# A minibinder against a bacterial beta-hydroxyacyl-ACP dehydratase

A histidine sat midway along an exposed beta strand of the target, a bacterial beta-hydroxyacyl-ACP dehydratase. An 89-residue minibinder laid its own strand beside it, with helices on either side. Every structure and binding outcome here was predicted by computer, not measured.

Target: MNLTRKQIGGLLKIPEKYIVIDKAMYDPDYPNDLKVFKLLDKDDIDFRSHIPDYLVYPDYAVGKIVNQGIRLLVCLLYPDLNDIPAGMIEHIKLRRLLYPNDEIRVFIKKWQDRSRIAKFEIGIENQKGILVYESTVYGTLIKKQDV

Starting binder: QEFTEDIEELLELMAKKGIKKVIIVEFPKETIQEKSAELIEEILEALLRLRKKGGTYIVAMMGYPVPPEQKKVFKRFVREAIEFLKKKQ

In silico complex, binder last:
């Protein structure tokens, strides 16, 4: 199913103006997988405030997209969770720079684990299908039924 | 100690100390060859600004092309973060 910016804001319970994702695709038949899309608009404030004379999309802005995507997947998988994991460990590999008007696809996969640790694997491709970013994120998910 | 146990220990210490994130960044060989040292420093500085905004603890690593030992480097860094947080009161 396709999720609009407004629907994502509704799921995350935050105003639409704080949503950095343009849209998402979620197939309930593959519940641990989420695809997120964003156009890195050349007029985006993140290009103008990072490095004044160098138009490269900042890594913290990529981090906002990834974190929001992880939160969205958690909301889709665990609609009964009232909170985001208290802490996260992020292992990031920065492979390529991102430039104005790049179109990115963010692939997020939650791995099934046998512990209280949730593990997410993230890959980002640009419009040419080139892998520009990889990460693994570890966090603790607290469910209502977990003691 | 298993790597999973190290991850659990670090997460528990983060909760106790109010640290919301630990971020470990690698720059694979092709990234280092494409980027100037100045740009890499700007990326690391931007990550450190995140630390100031939310109690995020940012730990940066310069990744060199190492044969399939990358998880060993990450594992070592997780242990170093644990020891660092234990010393912070």
């Amino acid at each position: 199913m396709n999720l609009t910016r407004k629907q994502i804001g509704g799921l995350l319970k935050i105003p639409e103006k704080y949503i950095v994702i343009d849209k998402a695709m979620y197939d309930p038949d593959y519940p641990n997988d989420l695809k997120v899309f964003k156009l890195l608009d050349k007029d985006d404030i993140d290009f103008r405030s990072h490095i004044p004379d160098y138009l490269v999309y900042p890594d913290y802005a990529v981090g906002k997209i990834v974190n929001q995507g992880i939160r969205l997947l958690v909301c889709l998988l665990y609609p009964d969770l009232n909170d985001i994991p208290a802490g996260m460990i992020e292992h990031i590999k920065l492979r390529r720079l991102l430039y104005p008007n790049d179109e990115i696809r963010v692939f997020i996969k939650k791995w099934q684990d046998r512990s209280r640790i949730a593990k997410f694997e993230i890959g980002i491709e640009n419009q040419k299908g080139i892998l520009v970013y990889e990460s693994t994120v570890y966090g603790t998910l607290i469910k209502k039924q977990d003691v | 100690q298993e790597f999973t146990e190290d991850i659990e220990e670090l997460l528990e210490l983060m909760a106790k100390k109010g640290i919301k994130k630990v971020i470990i960044v690698e720059f694979p060989k092709e990234t280092i060859q494409e980027k100037s040292a100045e740009l890499i420093e700007e990326i690391l500085e931007a990550l450190l600004r995140l630390r100031k905004k939310g109690g995020t603890y940012i730990v940066a690593m310069m990744g060199y092309p190492v044969p399939p030992e990358q998880k060993k480097v990450f594992k070592r860094f997780v242990r170093e973060a644990i020891e660092f947080l234990k010393k912070k009161q």

That histidine was target H91, and the strand pairing ran from target M88 to L94. All changes were made in the binder, and each variant was compared with its parent, the best design up to that point.

## E8L, L10P, I23L and L39S

In the first helix, E8 touched target I117 and L10 touched target I89. On the strand, I23 lay against target E90 and I92, while L39 in the third helix met target Y54 and L97. Predicted binding was far weaker, and the starting design stayed the parent. No reliable placement emerged. Proline may have disrupted the helix, and serine offered little to cover a hydrophobic patch.

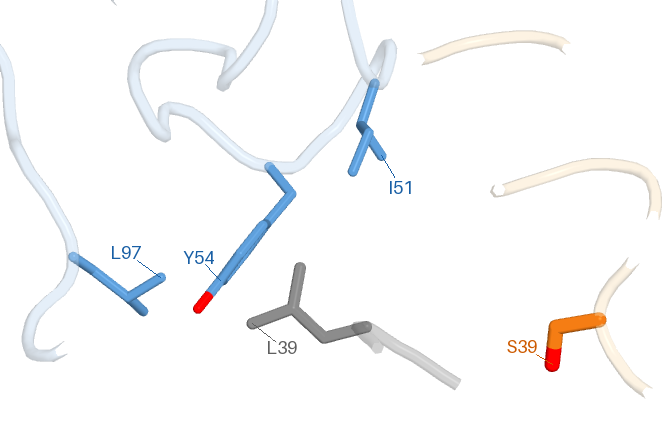
L39S on the parent's pose near target I51, Y54 and L97, with the old side chain gray, the new one orange and target residues blue. The close-ups each come from a single predicted structure, whose polar contacts are dashed; the text follows the consensus of the predictions, so the two can differ.

## L10D, L11I, M14W and F74L

L10, L11 and M14 clustered around target I89, and F74 in the fourth helix rested on target H91 and Y138. This variant was discarded with much weaker predicted binding. The model could not place it confidently, perhaps because a charge and several new shapes disturbed a closely fitted, largely nonpolar surface.

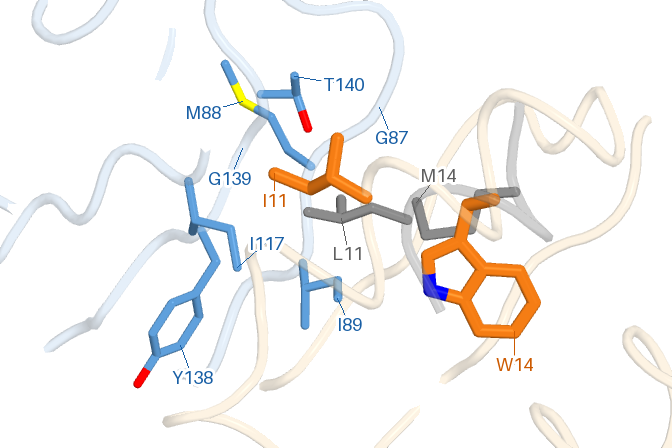
L11I and M14W on the parent's pose, near target G87, M88, I89 and I117.

## L10F, M14N and K21R

L10 touched target I89, M14 covered target G87 through I89, and K21 on the strand formed a salt bridge with target E90. Predicted binding fell sharply, so the parent remained. The position of the binder was uncertain. Arginine preserved the charge, which made the bulkier phenylalanine or polar asparagine beside target I89 more plausible causes.

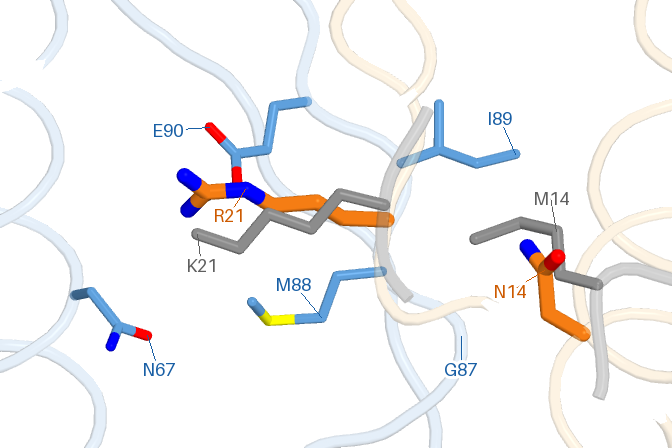
K21R and M14N with target G87, M88, I89 and E90.

## V22A and Q70N

V22 made backbone hydrogen bonds with target M88 and E90, and Q70, in a loop, only grazed target K93. Predicted binding was stronger, and this variant became the parent. A22 kept the same bonds, which required no particular side chain, while N70 made no lasting contact. The contacts did not explain the gain.

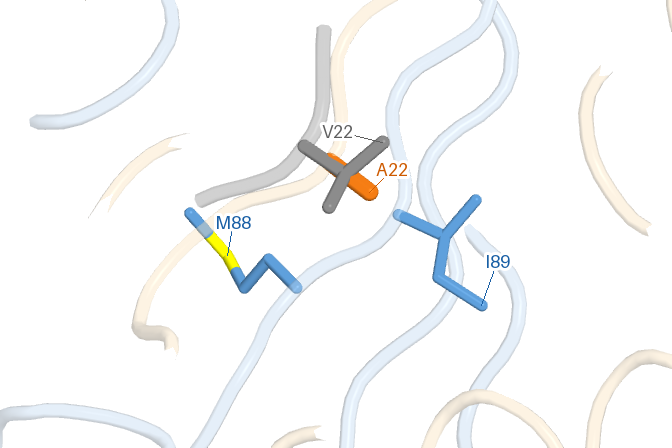
V22A beside target M88 and I89.

## L11I, F27G, L39M and I43T

L11 lay against target I89 and I117, and F27 on the strand against target L94. L39 met target Y54, V56 and L97, while I43 brushed target D59, L94 and L97. The result was far weaker predicted binding, and the parent was retained. No dependable pose was found. Glycine removed a large side chain and may have loosened the strand, though L11I had now featured in two losses.

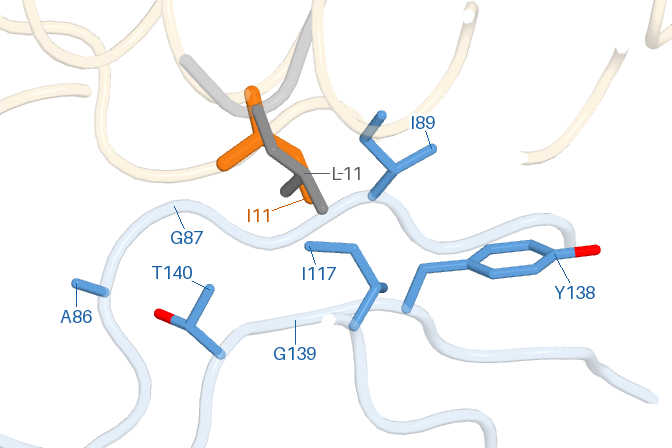
L11I near target I89, I117 and Y138.

## P28F and R49F

P28, just beyond the strand, touched target L94 and R95. R49 in the third helix had no regular partner on the target. Predicted binding was essentially unchanged, and neither change was kept. F28 added contact with target K93 and a backbone hydrogen bond to target L94, F49 made no stable contact, and binder M14 lost touch with target G87. Extra local contacts did not guarantee an overall gain.

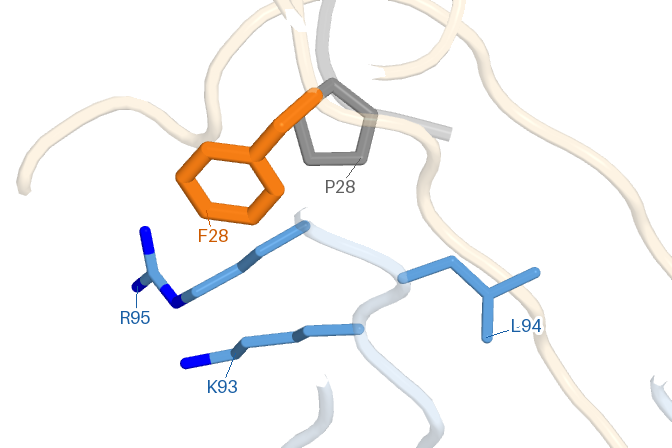
P28F with target K93, L94 and R95.

## I7W, A22M and T31V

I7 in the first helix rested on target I89 and Y138, and A22 paired with target M88 and E90. T31 in the second helix hydrogen-bonded to the backbone of target R95. With predicted binding much weaker, the parent stood. The variant had no convincing pose. Tryptophan and methionine may have crowded their sites, and valine, although shaped like threonine, lacked its hydrogen-bonding hydroxyl.

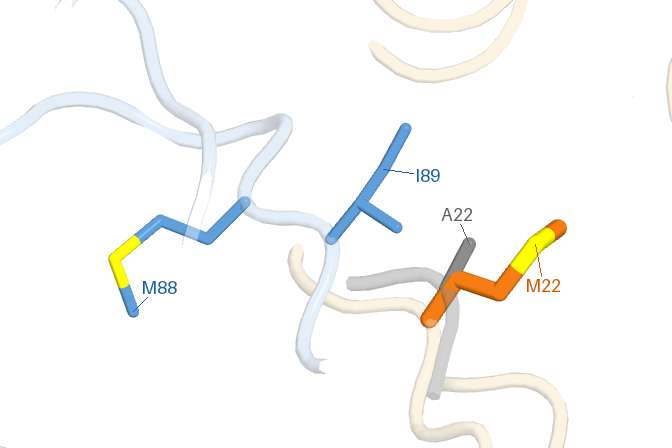
A22M beside target M88 and I89.

## K35Y, L39I and L47W

K35, in a loop, touched target L97 and hydrogen-bonded to target Y99. L39 met target Y54, V56 and L97, whereas L47 in the third helix had no consistent target contact. Stronger predicted binding made this the next parent.

Y35 lay against target R96 and L97, I39 retained target Y54 and L97, and W47 reached target D59 and I92. Elsewhere, binder I23 gained contact with target I92, and binder E26 stopped packing against target H91. The aromatic rings probably filled available space, but no change was tested alone.

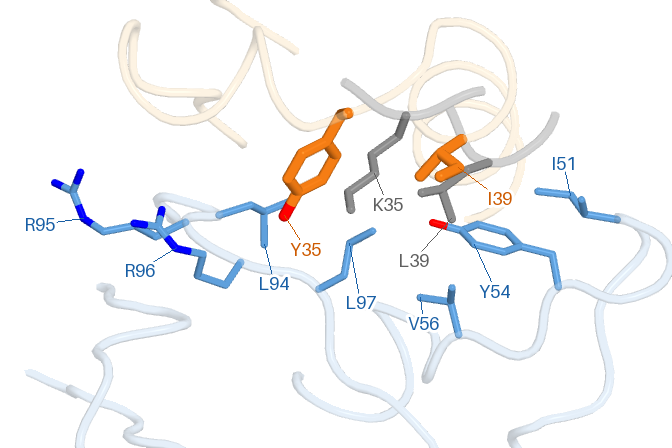
K35Y and L39I near target Y54, V56, R96 and L97.

## I23H and T31V

I23 covered target E90 and I92, and T31 both touched target R95 and bonded to its backbone. Predicted binding was far weaker, and both changes were dropped. The binder could not be placed reliably. This second loss involving T31V suggested that the hydroxyl mattered, although a polar histidine beside target I92 could also have been responsible.

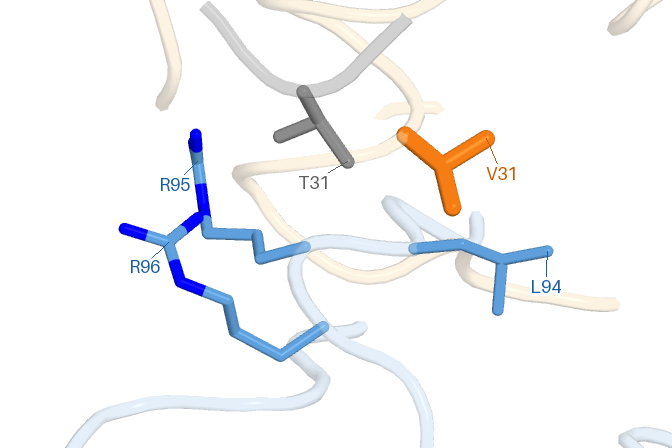
T31V on the parent's pose, beside target L94, R95 and R96.

## E8I, M14S, I23N and V25I

E8 touched target I117 and M14 touched target I89. On the strand, I23 met target E90 and I92, and V25 met target I92 and L94. A steep drop in predicted binding left the parent in place. No clear pose emerged. Serine and asparagine put small polar groups against hydrophobic target residues, a likely cost.

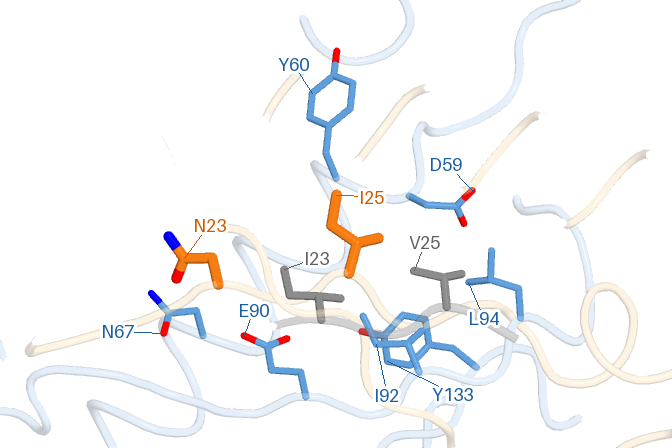
V25I and I23N on the parent's pose, near target E90, I92 and L94.

## I23R and E26Q

I23 lay against target E90 and I92. E26 hydrogen-bonded to target H91, touched target K93 and paired through its backbone with target I92 and L94. Predicted binding came out much weaker, so the variant was set aside.

The binder shifted, and neither new residue held a contact. Binder K21 and E30 lost their salt bridges to target E90 and R95, and binder F27 left target L94. Since even leucine at binder position 23 had accompanied a loss, isoleucine's shape may have mattered along with its hydrophobicity. Removing E26's charge was another possible cause.

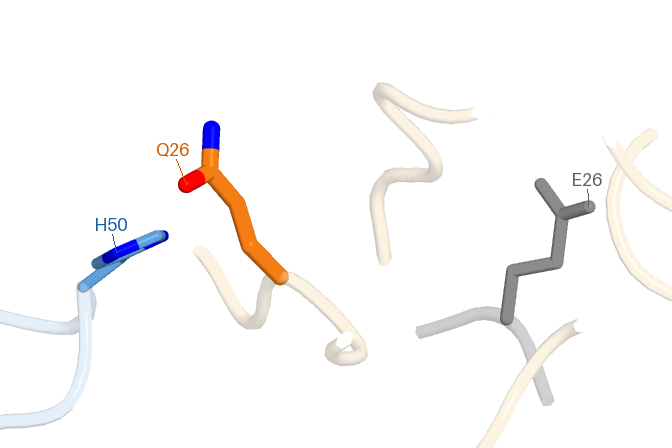
E26Q near target H50, with the old binder laid onto the new pose.

## T4N, E8Y, E34M and I39V

T4 skimmed target I117, and E8 rested against it. E34 in the second helix formed a salt bridge with target R96, and I39 touched target Y54 and L97. The model predicted stronger binding, and all four changes were carried forward.

Y8 kept target I117 and added packing and hydrogen bonds with target R114, including its backbone. M34 touched target R96 without a salt bridge, V39 retained only target Y54, and N4 had no persistent contact. Tyrosine's ring and hydroxyl offered the likeliest explanation, as leucine and isoleucine there had appeared only in weaker variants, but its effect was not isolated.

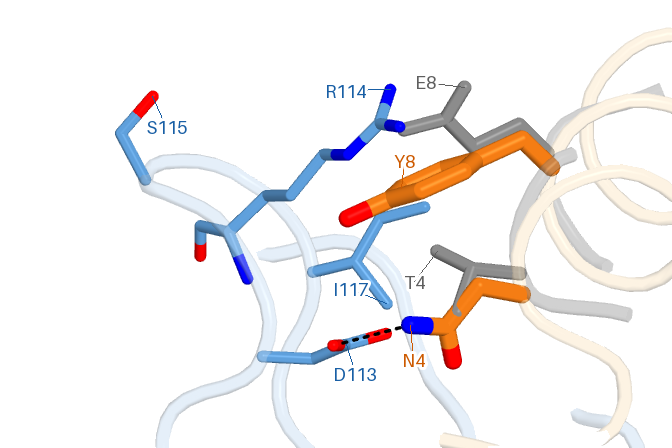
E8Y and T4N near target R114, S115 and I117.

## P28D, M34R and K86R

P28 touched target R95 and M34 touched target R96, while K86 in the fourth helix had no steady partner on the target. Predicted binding held about level, and the parent was kept. D28 formed a salt bridge with target R95. R34 bonded to the backbone of target R95 but brought positive charge close to target R96, so attraction and repulsion may have cancelled. R86 stayed out of the interface.

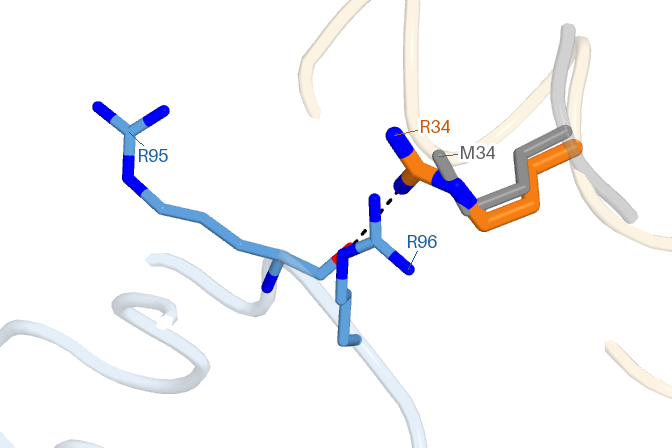
M34R with target R95 and R96.

## Q1N, E26R and E42D

Q1, at the chain's start, made no regular target contact. E26 engaged target H91 through L94, and E42 in the third helix touched target I51 and Y54. Far weaker predicted binding ruled out this variant. Its placement was unreliable. Reversing the charge beside target K93 was a plausible cause, though aspartate also shortened the reach of binder position 42.

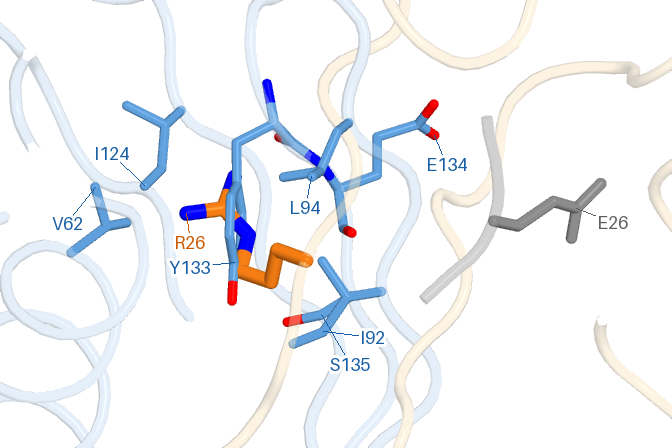
E26R on the parent's pose, near target I92, L94 and Y133.

## K20E, K21E, E26Y and I43Y

K20, just before the strand, bonded to the backbone of target M88, and K21 formed its salt bridge with target E90. E26 bonded to target H91, and I43 touched target L97. Predicted binding weakened greatly, and the parent stayed. The model gave no trustworthy pose. E21 would probably have repelled target E90, and tyrosine, like the earlier replacements of E26, removed a negative charge near target H91 and K93.

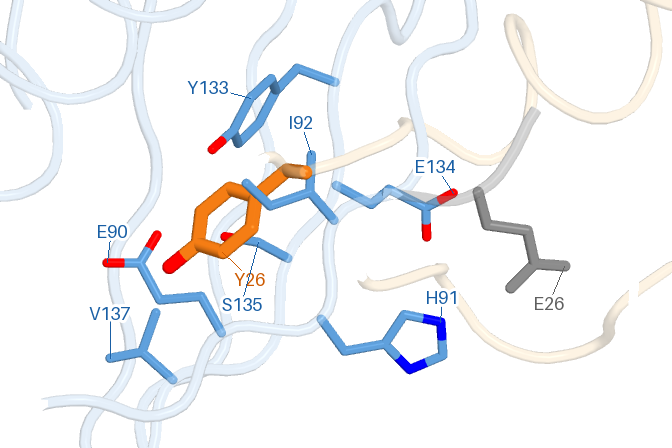
E26Y on the parent's pose, near target E90, H91 and I92.

## P28D and L50Y

P28 touched target R95, and L50 in the third helix rested on target Y60. Predicted binding was much weaker, and neither change was adopted.

The pose moved. D28 touched target R95 and bonded to the backbone of target L94, but Y50 held no contact. Binder A46 now met target Y60 and binder E26 packed on target H91, while binder M34 and Y35 left target R96 and binder M14 left target G87. Because P28D had been tolerated in different company, the larger tyrosine was the more likely cause.

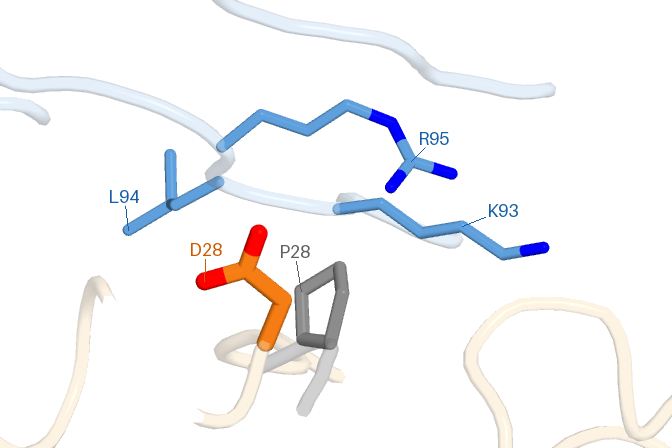
P28D with target K93, L94 and R95.

## The best design and what the target favored

The best design came from the T4N, E8Y, E34M and I39V variant, which also carried V22A, Q70N, K35Y and L47W. Its modelled interface was confident, and its predicted binding was far stronger than the starting binder's.

Final binder: QEFNEDIYELLELMAKKGIKKAIIVEFPKETIQMYSAEVIEEILEAWLRLRKKGGTYIVAMMGYPVPPENKKVFKRFVREAIEFLKKKQ

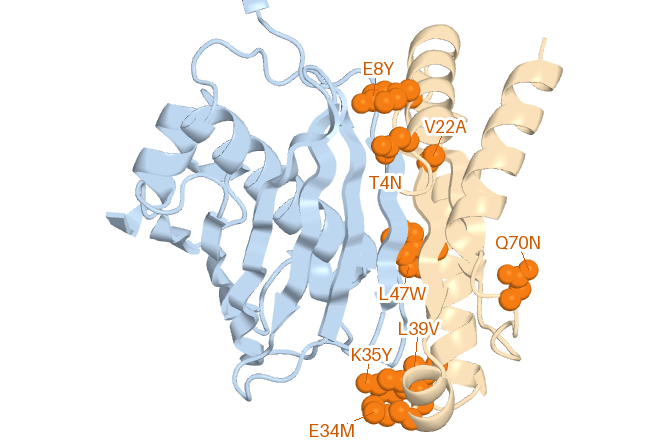
The final complex, with the target pale blue, the binder pale orange and side chains that differ from the start as orange spheres.

The predictions favored a binder strand paired with target M88 through L94. It carried a small residue at position 22, hydrophobic I23, V25 and F27 over target I92 and L94, positive K21 opposite target E90, and negative E26 beside target H91 and K93. Binder I7, L10, L11 and F74 surrounded target I89 with nonpolar side chains, with M14 nearby. Binder E30 and T31 supplied a negative charge and a hydroxyl for target R95.

Around that core, the favored designs placed binder Y8 against target R114, Y35 against target R96 and L97, and W47 against target D59 and I92, with a hydrogen bond to D59 in the final model. A branched hydrophobic residue at binder position 39 suited target Y54, as leucine at 50 suited target Y60.

The predictions argued against polar residues or proline facing target I89, replacing binder I23 or E26, removing T31's hydroxyl, reversing K21's charge and enlarging L50. Since every variant combined changes, these preferences remained inferences.